Binder design review: a minibinder for a PilZ domain-containing protein

The target was a PilZ domain-containing protein from Acidobacteriota.

Target sequence: MDRSRVRIGRPPARSESMPSTHKKVIVRKVDRDSISGYVSPTSFVREGKLELLNTAGNVVGIDLKDIKSVYFVREFGDSESLLRKTFTSRPRTEGLWVRLKFKDKEVVEGLMPNDLSQQIDEGFLINPPDLRSNTQRIFVPRSALESLTVLAVIGATHRKRRRPEDQLQVPMFGE

Starting binder sequence: MKIELEASNKSEEAKKRFKEFQEKKKPKLTFIVEVDGNVFALKFRQDENGEQSLKVKNFPSKEAAEEFKKKYLQ

In silico complex, binder last:
Amino acid sequence: MDRSRVRIGRPPARSESMPSTHKKVIVRKVDRDSISGYVSPTSFVREGKLELLNTAGNVVGIDLKDIKSVYFVREFGDSESLLRKTFTSRPRTEGLWVRLKFKDKEVVEGLMPNDLSQQIDEGFLINPPDLRSNTQRIFVPRSALESLTVLAVIGATHRKRRRPEDQLQVPMFGE
Amino acid sequence: MKIELEASNKSEEAKKRFKEFQEKKKPKLTFIVEVDGNVFALKFRQDENGEQSLKVKNFPSKEAAEEFKKKYLQ
Repeated sequence: MDRSRVRIGRPPARSESMPSTHKKVIVRKVDRDSISGYVSPTSFVREGKLELLNTAGNVVGIDLKDIKSVYFVREFGDSESLLRKTFTSRPRTEGLWVRLKFKDKEVVEGLMPNDLSQQIDEGFLINPPDLRSNTQRIFVPRSALESLTVLAVIGATHRKRRRPEDQLQVPMFGE
Repeated sequence: MKIELEASNKSEEAKKRFKEFQEKKKPKLTFIVEVDGNVFALKFRQDENGEQSLKVKNFPSKEAAEEFKKKYLQ
């Protein structure tokens, strides 16, 4: 309940409104701490920090080097349940099938969408193997990873019979 | 961080080129991969410290992919 915008020496606090497009996240830190909050899905990294809107309504910066992964979630309270860390069969959605090896030796597979607008230099956005889970997307800072392995490129072929021409792919170098 | 590639069974040339990228510490490498009429560019980069990165680019249409394919596959 707002004190009717009491104008008495009340210049500041209430002017901060929540952006309507923020997404729920759970930040998993390398020290195994977790922090719940909200981020802008298109601009959540700035100057090596994740910009998190905490539950008190303040924007705080979390050093990416302290972050293991950021789970974009439907609901708070289920942060620890990634139903599946790897694919059991070839992914059915277009994108780059990748395997991430964390510095702490955890291994997670995901599908990196082929949407260049969602690729940022500081890390990787992937879709987890089972989209029925509470976690819909994962951001992983480069600093948390030992390696990223490209397992395959997934196209529309998975949903339809392969055409003979698909067997004639020839990788080429661009200069 | 290092980027690794499990090349397809049809890509001995790709494996060789990626190995050269790694061993000769080349600053960039791009693969063009076609899957069912979709054409993707896998763009690998590495800096002077050996930090590697990957970006993916796709072509906007099947027609663009077919023209590109004709250029490179004869």

All structures and outcomes described here were computed, so they are predictions rather than laboratory measurements.

The first design changed the binder's phenylalanine 31 to leucine and ranked about level with the starting sequence, which remained the baseline. Phe31 had only grazed the target's Met172 and Phe173, and leucine made no lasting contact. Elsewhere, binder Leu42 lost its packing against target Val153, and binder Glu51 its salt bridge to target Arg142, at no evident cost.

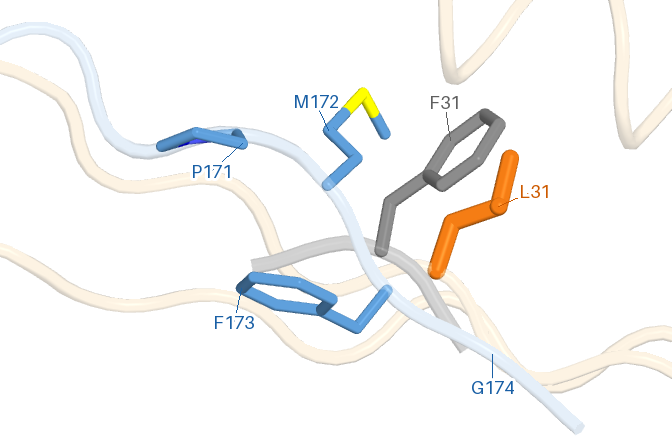
Phenylalanine 31 to leucine, with the old side chain in gray, the new one in orange and target residues Pro171 to Gly174 in blue. Throughout, dashed lines are the polar contacts of just the one model drawn; the text follows the consensus of the predictions, so the two can differ.

Mutating threonine 30 to glutamate made the binder rank worse. Thr30, in the second strand, had lightly brushed target Phe173 and Gly174, and the variant could not be placed on the target with confidence. Such faint contacts did not explain the loss, though glutamate may have suited the strand less well.

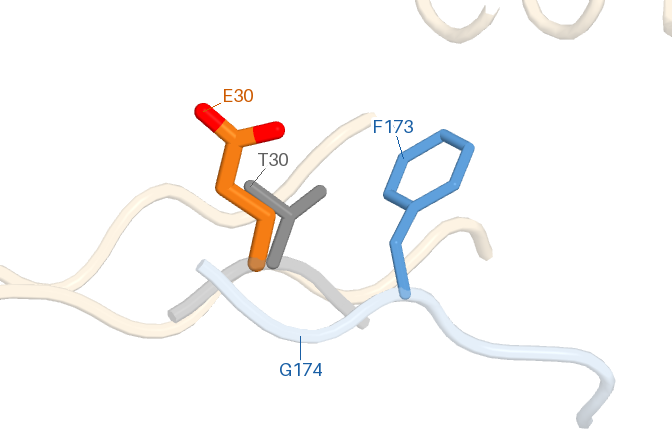
Threonine 30 to glutamate, beside target Phe173 and Gly174.

Glutamate 6 to asparagine left the ranking essentially unchanged. This binder loop residue gave up a salt bridge to target Arg99 and packing against Thr149, but kept its backbone hydrogen bond to Val150 and its contact with Leu151. The salt bridge therefore appeared dispensable while the backbone pairing held.

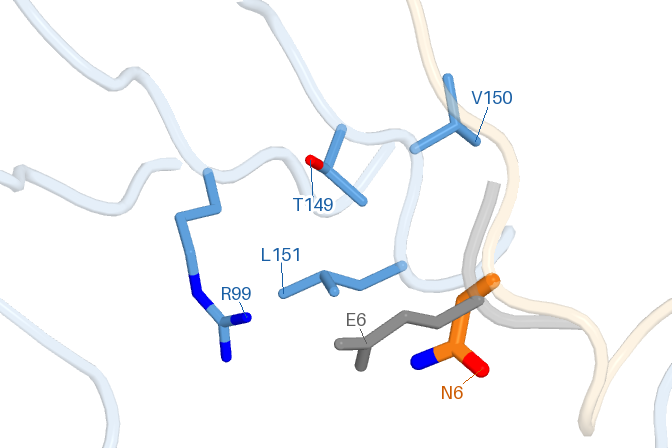
Glutamate 6 to asparagine, with target Arg99, Thr149, Val150 and Leu151.

With isoleucine 3 changed to methionine, the design ranked far worse. Ile3 had rested against target Leu148, between binder residues that hydrogen-bonded to the target's backbone, and the variant had no reliable predicted binding mode. Methionine is also hydrophobic, but it is flexible and unbranched, so isoleucine's shape and preference for strands probably mattered.

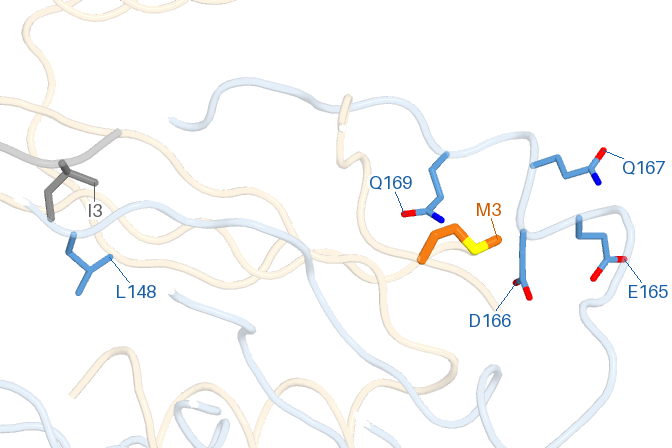
Isoleucine 3 to methionine, overlaid on the earlier pose, with target Leu148, Glu165, Asp166, Gln167 and Gln169.

Glutamate 34 to leucine, in the binder's second strand, ranked worse. Glu34 had made only glancing contact with target Asp166 and Gln169, yet with leucine the binder's placement became uncertain. The contacts offered no clear reason.

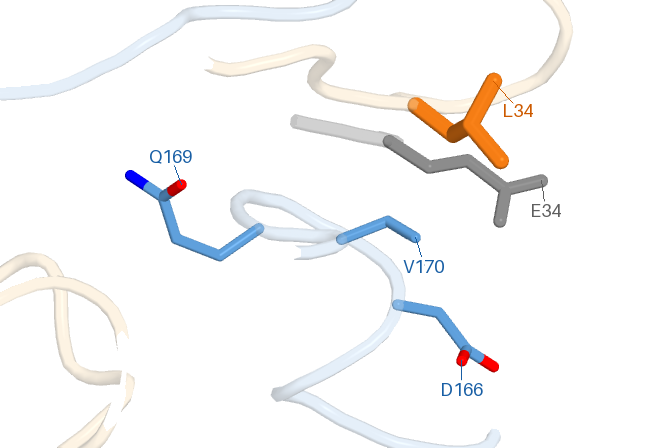
Glutamate 34 to leucine, near target Asp166, Gln169 and Val170.

A design combining aspartate 36 to glutamate with valine 56 to glutamine ranked worse than the baseline. Binder Asp36 had touched target Thr157, formed a salt bridge with Arg163 and made a backbone hydrogen bond to the like-charged Asp166. Binder Val56 had packed against target Leu96 and made a backbone hydrogen bond to Gln119. The variant sat differently, and neither new residue held a contact. A polar glutamine beside Leu96 was a plausible cause, but neither mutation was tried alone.

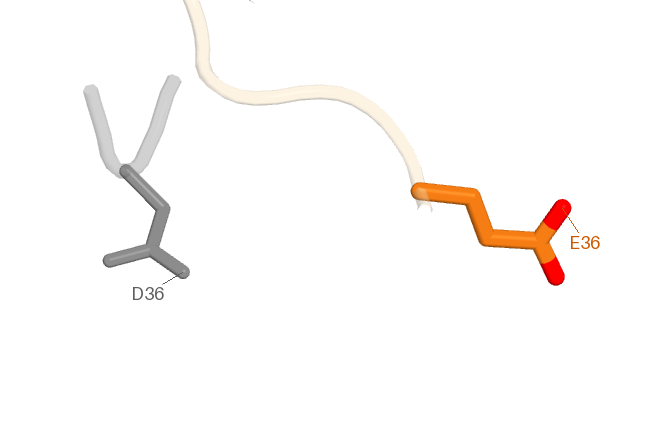
Aspartate 36 to glutamate, with the old binder overlaid on the new pose and no target residue near enough to draw.

Changing lysine 10 to isoleucine ranked better, and this design became the baseline. In its binder loop, Lys10 had scarcely reached target Gln167, whereas isoleucine packed against target Val153, a hydrophobic match that may have settled the loop. Binder Ala7 gained contact with target Ala152, binder Asn9 a hydrogen bond to the backbone of Val153, and binder Met1 contact with target Ser147. Some interactions lapsed, including that of binder Val33 with Val153.

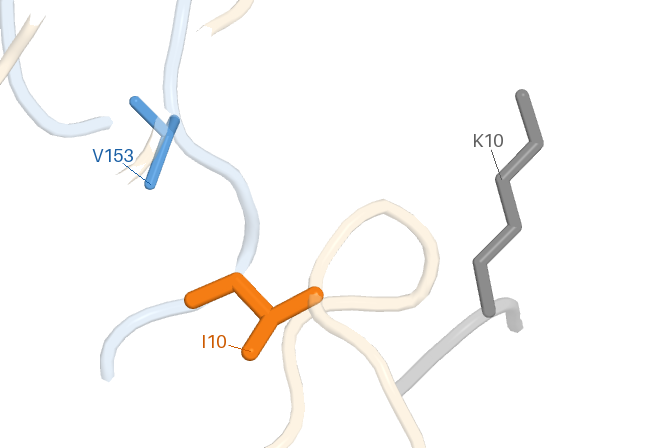
Lysine 10 to isoleucine beside target Val153, with the old binder overlaid on the new pose.

Alanine 7 to serine, together with glycine 37 to phenylalanine, ranked far worse, and no dependable complex emerged. Binder Ala7 had lain against target Ala152 and shared a backbone hydrogen bond with Val150, while binder Gly37 had no stable target contact. Serine may have been too polar, or the loop at 37 may have needed glycine's flexibility. The paired mutations could not separate these possibilities.

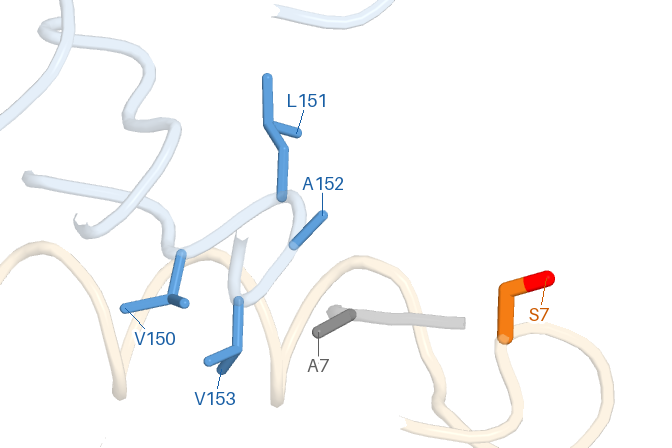
Alanine 7 to serine, overlaid on the earlier pose, with target Val150 to Val153.

The pairing of threonine 30 to phenylalanine with serine 53 to phenylalanine ranked better, and both were carried into the baseline. Ser53, in the binder's fourth strand, had only skimmed target Arg142, whereas the broad ring of Phe53 lay against both Arg142 and Asp121. The binder shifted, and its Arg45 and Glu51 gained salt bridges to Asp121 and Arg142, respectively. Position 30 had no steady contact before or after, making Phe53 the likelier contributor, although no design isolated it.

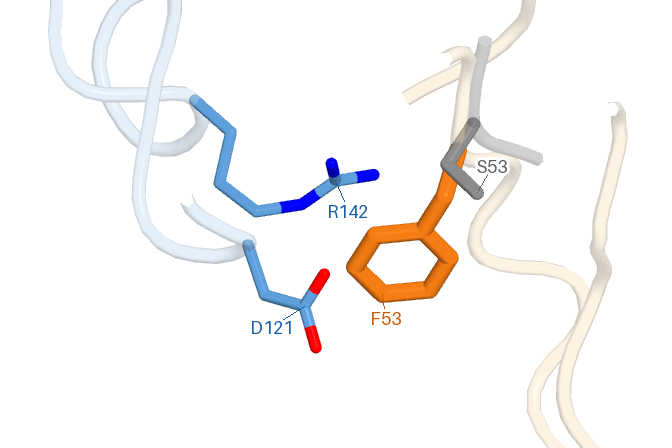
Serine 53 to phenylalanine, with target Asp121 and Arg142.

Serine 8 to phenylalanine ranked about the same as the baseline and was not kept. Binder Ser8 had just reached target Leu151. In a shifted pose, phenylalanine packed against target Trp97, Leu151 and Ala152 and made a backbone hydrogen bond with Leu151. The extra contact brought no clear predicted benefit.

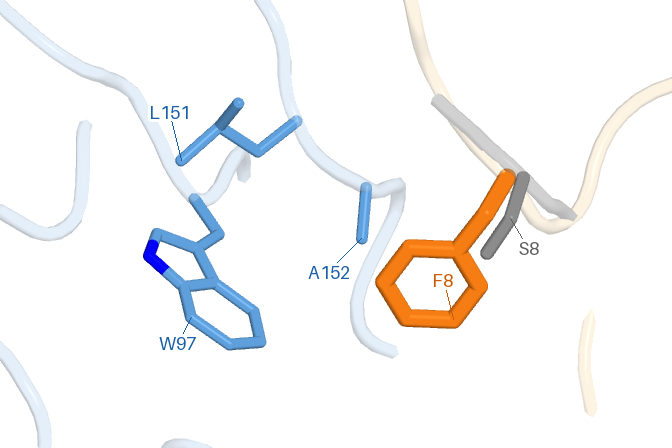
Serine 8 to phenylalanine near target Trp97, Leu151 and Ala152, with the old binder overlaid on the new pose.

The ranking hardly moved for asparagine 9 to aspartate, so the baseline stood. The binder exchanged a hydrogen bond to the backbone of target Val153 for a salt bridge to target Arg90. Its Phe40 gained contact with target Glu94, while its Ala7 and Val56 lost their packing against target Ala152 and Leu96, respectively. The gains and losses may have cancelled.

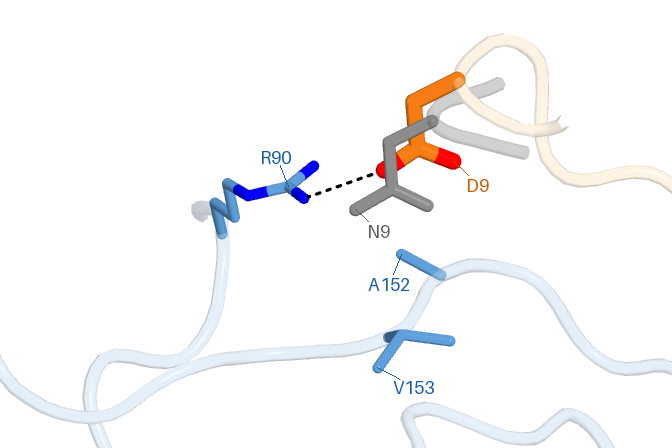
Asparagine 9 to aspartate, with target Arg90, Ala152 and Val153.

Made together, leucine 5 to histidine and glutamate 51 to leucine ranked far worse. Binder Leu5 had packed against target Val150, and binder Glu51 had paired with target Arg142, but the variant could not be positioned reliably. That salt bridge had lapsed without penalty in the first design, so suspicion fell on the polar histidine in a hydrophobic strand contact, though its separate effect was untested.

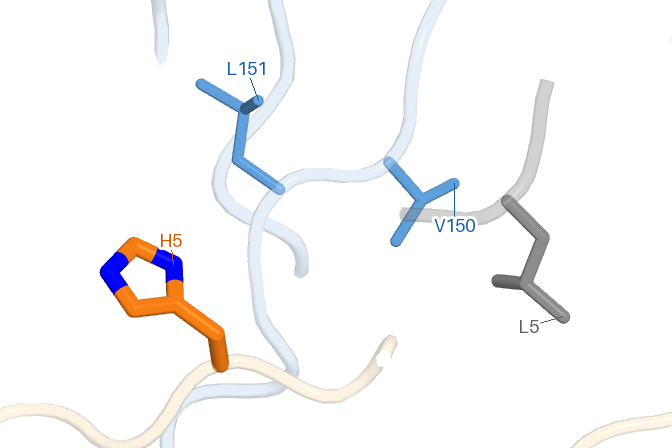
Leucine 5 to histidine, overlaid on the earlier pose, with target Val150 and Leu151.

Lysine 57 to threonine ranked on a par with the baseline and was set aside. The long side chain of Lys57, in the binder's fourth strand, had leaned on target Leu116. The shorter threonine only brushed Leu116 and Asn114 in a shifted pose, suggesting that this packing contributed little.

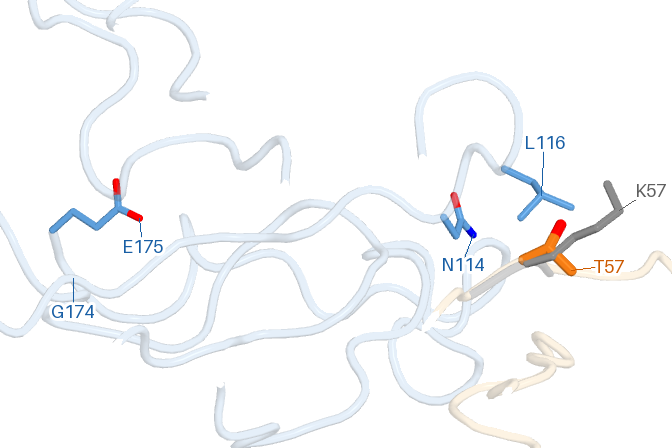
Lysine 57 to threonine, with target Asn114, Leu116, Gly174 and Glu175.

On the same strand, leucine 54 to phenylalanine ranked worse. Leu54 had sat against target Leu96 and Met112. Phenylalanine kept those partners and also reached target Phe124, Leu148 and Val150, but the binder moved. The larger ring may have crowded this hydrophobic patch, touching more of it while fitting less well.

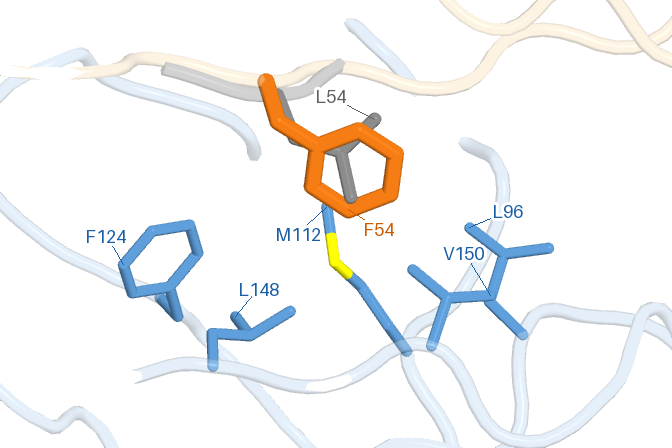
Leucine 54 to phenylalanine, among target Leu96, Met112, Phe124, Leu148 and Val150.

A change from lysine 43 to methionine ranked better and joined the baseline. Lys43, in the binder's third strand, had made no consistent target contact, whereas methionine packed against target Leu116, a natural partner for a nonpolar side chain. The pose also shifted: binder Val33 regained target Val153, binder Val35 met target Gly155, and binder Phe40 traded Gly155 for target Glu94. The benefit may have come partly from this wider adjustment.

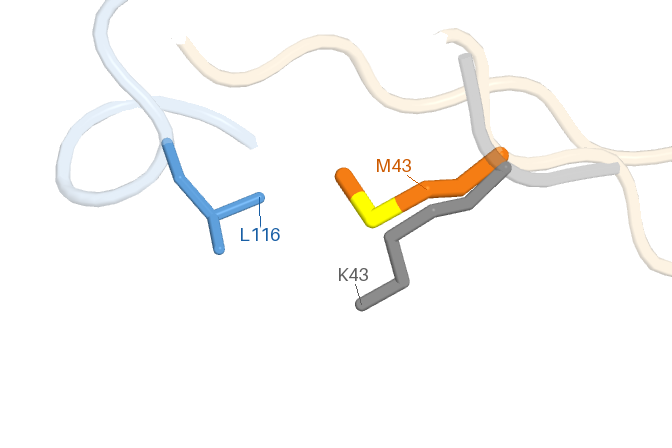
Lysine 43 to methionine beside target Leu116, with the old binder overlaid on the new pose.

Lysine 26 to asparagine ranked neither better nor worse and was not retained. The binder loop lost its salt bridge to target Glu175, and asparagine found no regular partner. Other contacts changed too, including the loss of binder Met43's packing against target Leu116, so neither interaction appeared essential.

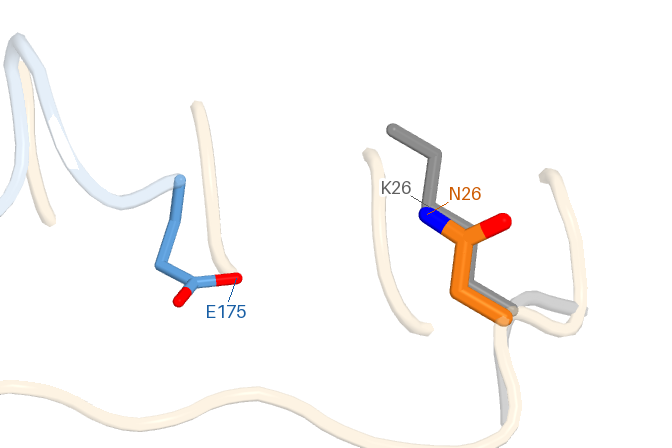
Lysine 26 to asparagine, with target Glu175.

The best design overall carried lysine 10 to isoleucine, threonine 30 to phenylalanine, lysine 43 to methionine and serine 53 to phenylalanine. It ranked far better than the start, and its interface was predicted with confidence.

Final binder sequence: MKIELEASNISEEAKKRFKEFQEKKKPKLFFIVEVDGNVFALMFRQDENGEQFLKVKNFPSKEAAEEFKKKYLQ

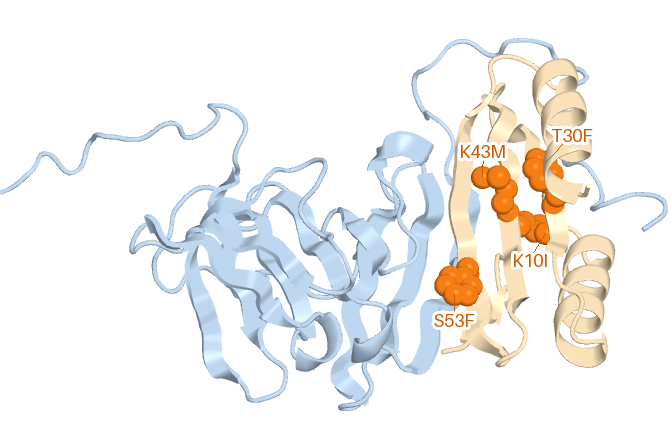
The whole final complex, with the target in pale blue, the binder in pale orange and side chains that differ from the start as orange spheres.

The predictions favored a binder whose first strand and following loop paired, backbone to backbone, with target Glu146 to Leu151. Along that stretch, the binder's nonpolar Ile3, Leu5 and Ala7 met target Leu148, Val150 and Ala152. Every design that altered one of them ranked far worse, although only Ile3 was changed alone. The binder's aliphatic Leu42, Leu54 and Val56 covered target Leu96, while its Val33, Val35 and Phe40 gathered around target Val153.

The predictions also favored hydrophobic residues over lysine at binder positions 10 and 43, although Ile10's contact with Val153 did not persist in the final complex. Phenylalanines at 30 and 53 were favored as a pair, with Phe53 lying against target Asp121 and Arg142 amid salt bridges. By contrast, removing the salt bridges from binder positions 6 and 26, or adding one at 9, made little difference.

The substitutions to avoid, on these predictions, were methionine at binder position 3, phenylalanine at 54 and, for less clear reasons, glutamate at 30 and leucine at 34. Polar residues at 5, 7 and 56 also looked unfavorable, on the weaker evidence of paired mutations. Overall, the modelled target preferred intact strand pairing supported by nonpolar side chains sized to fit.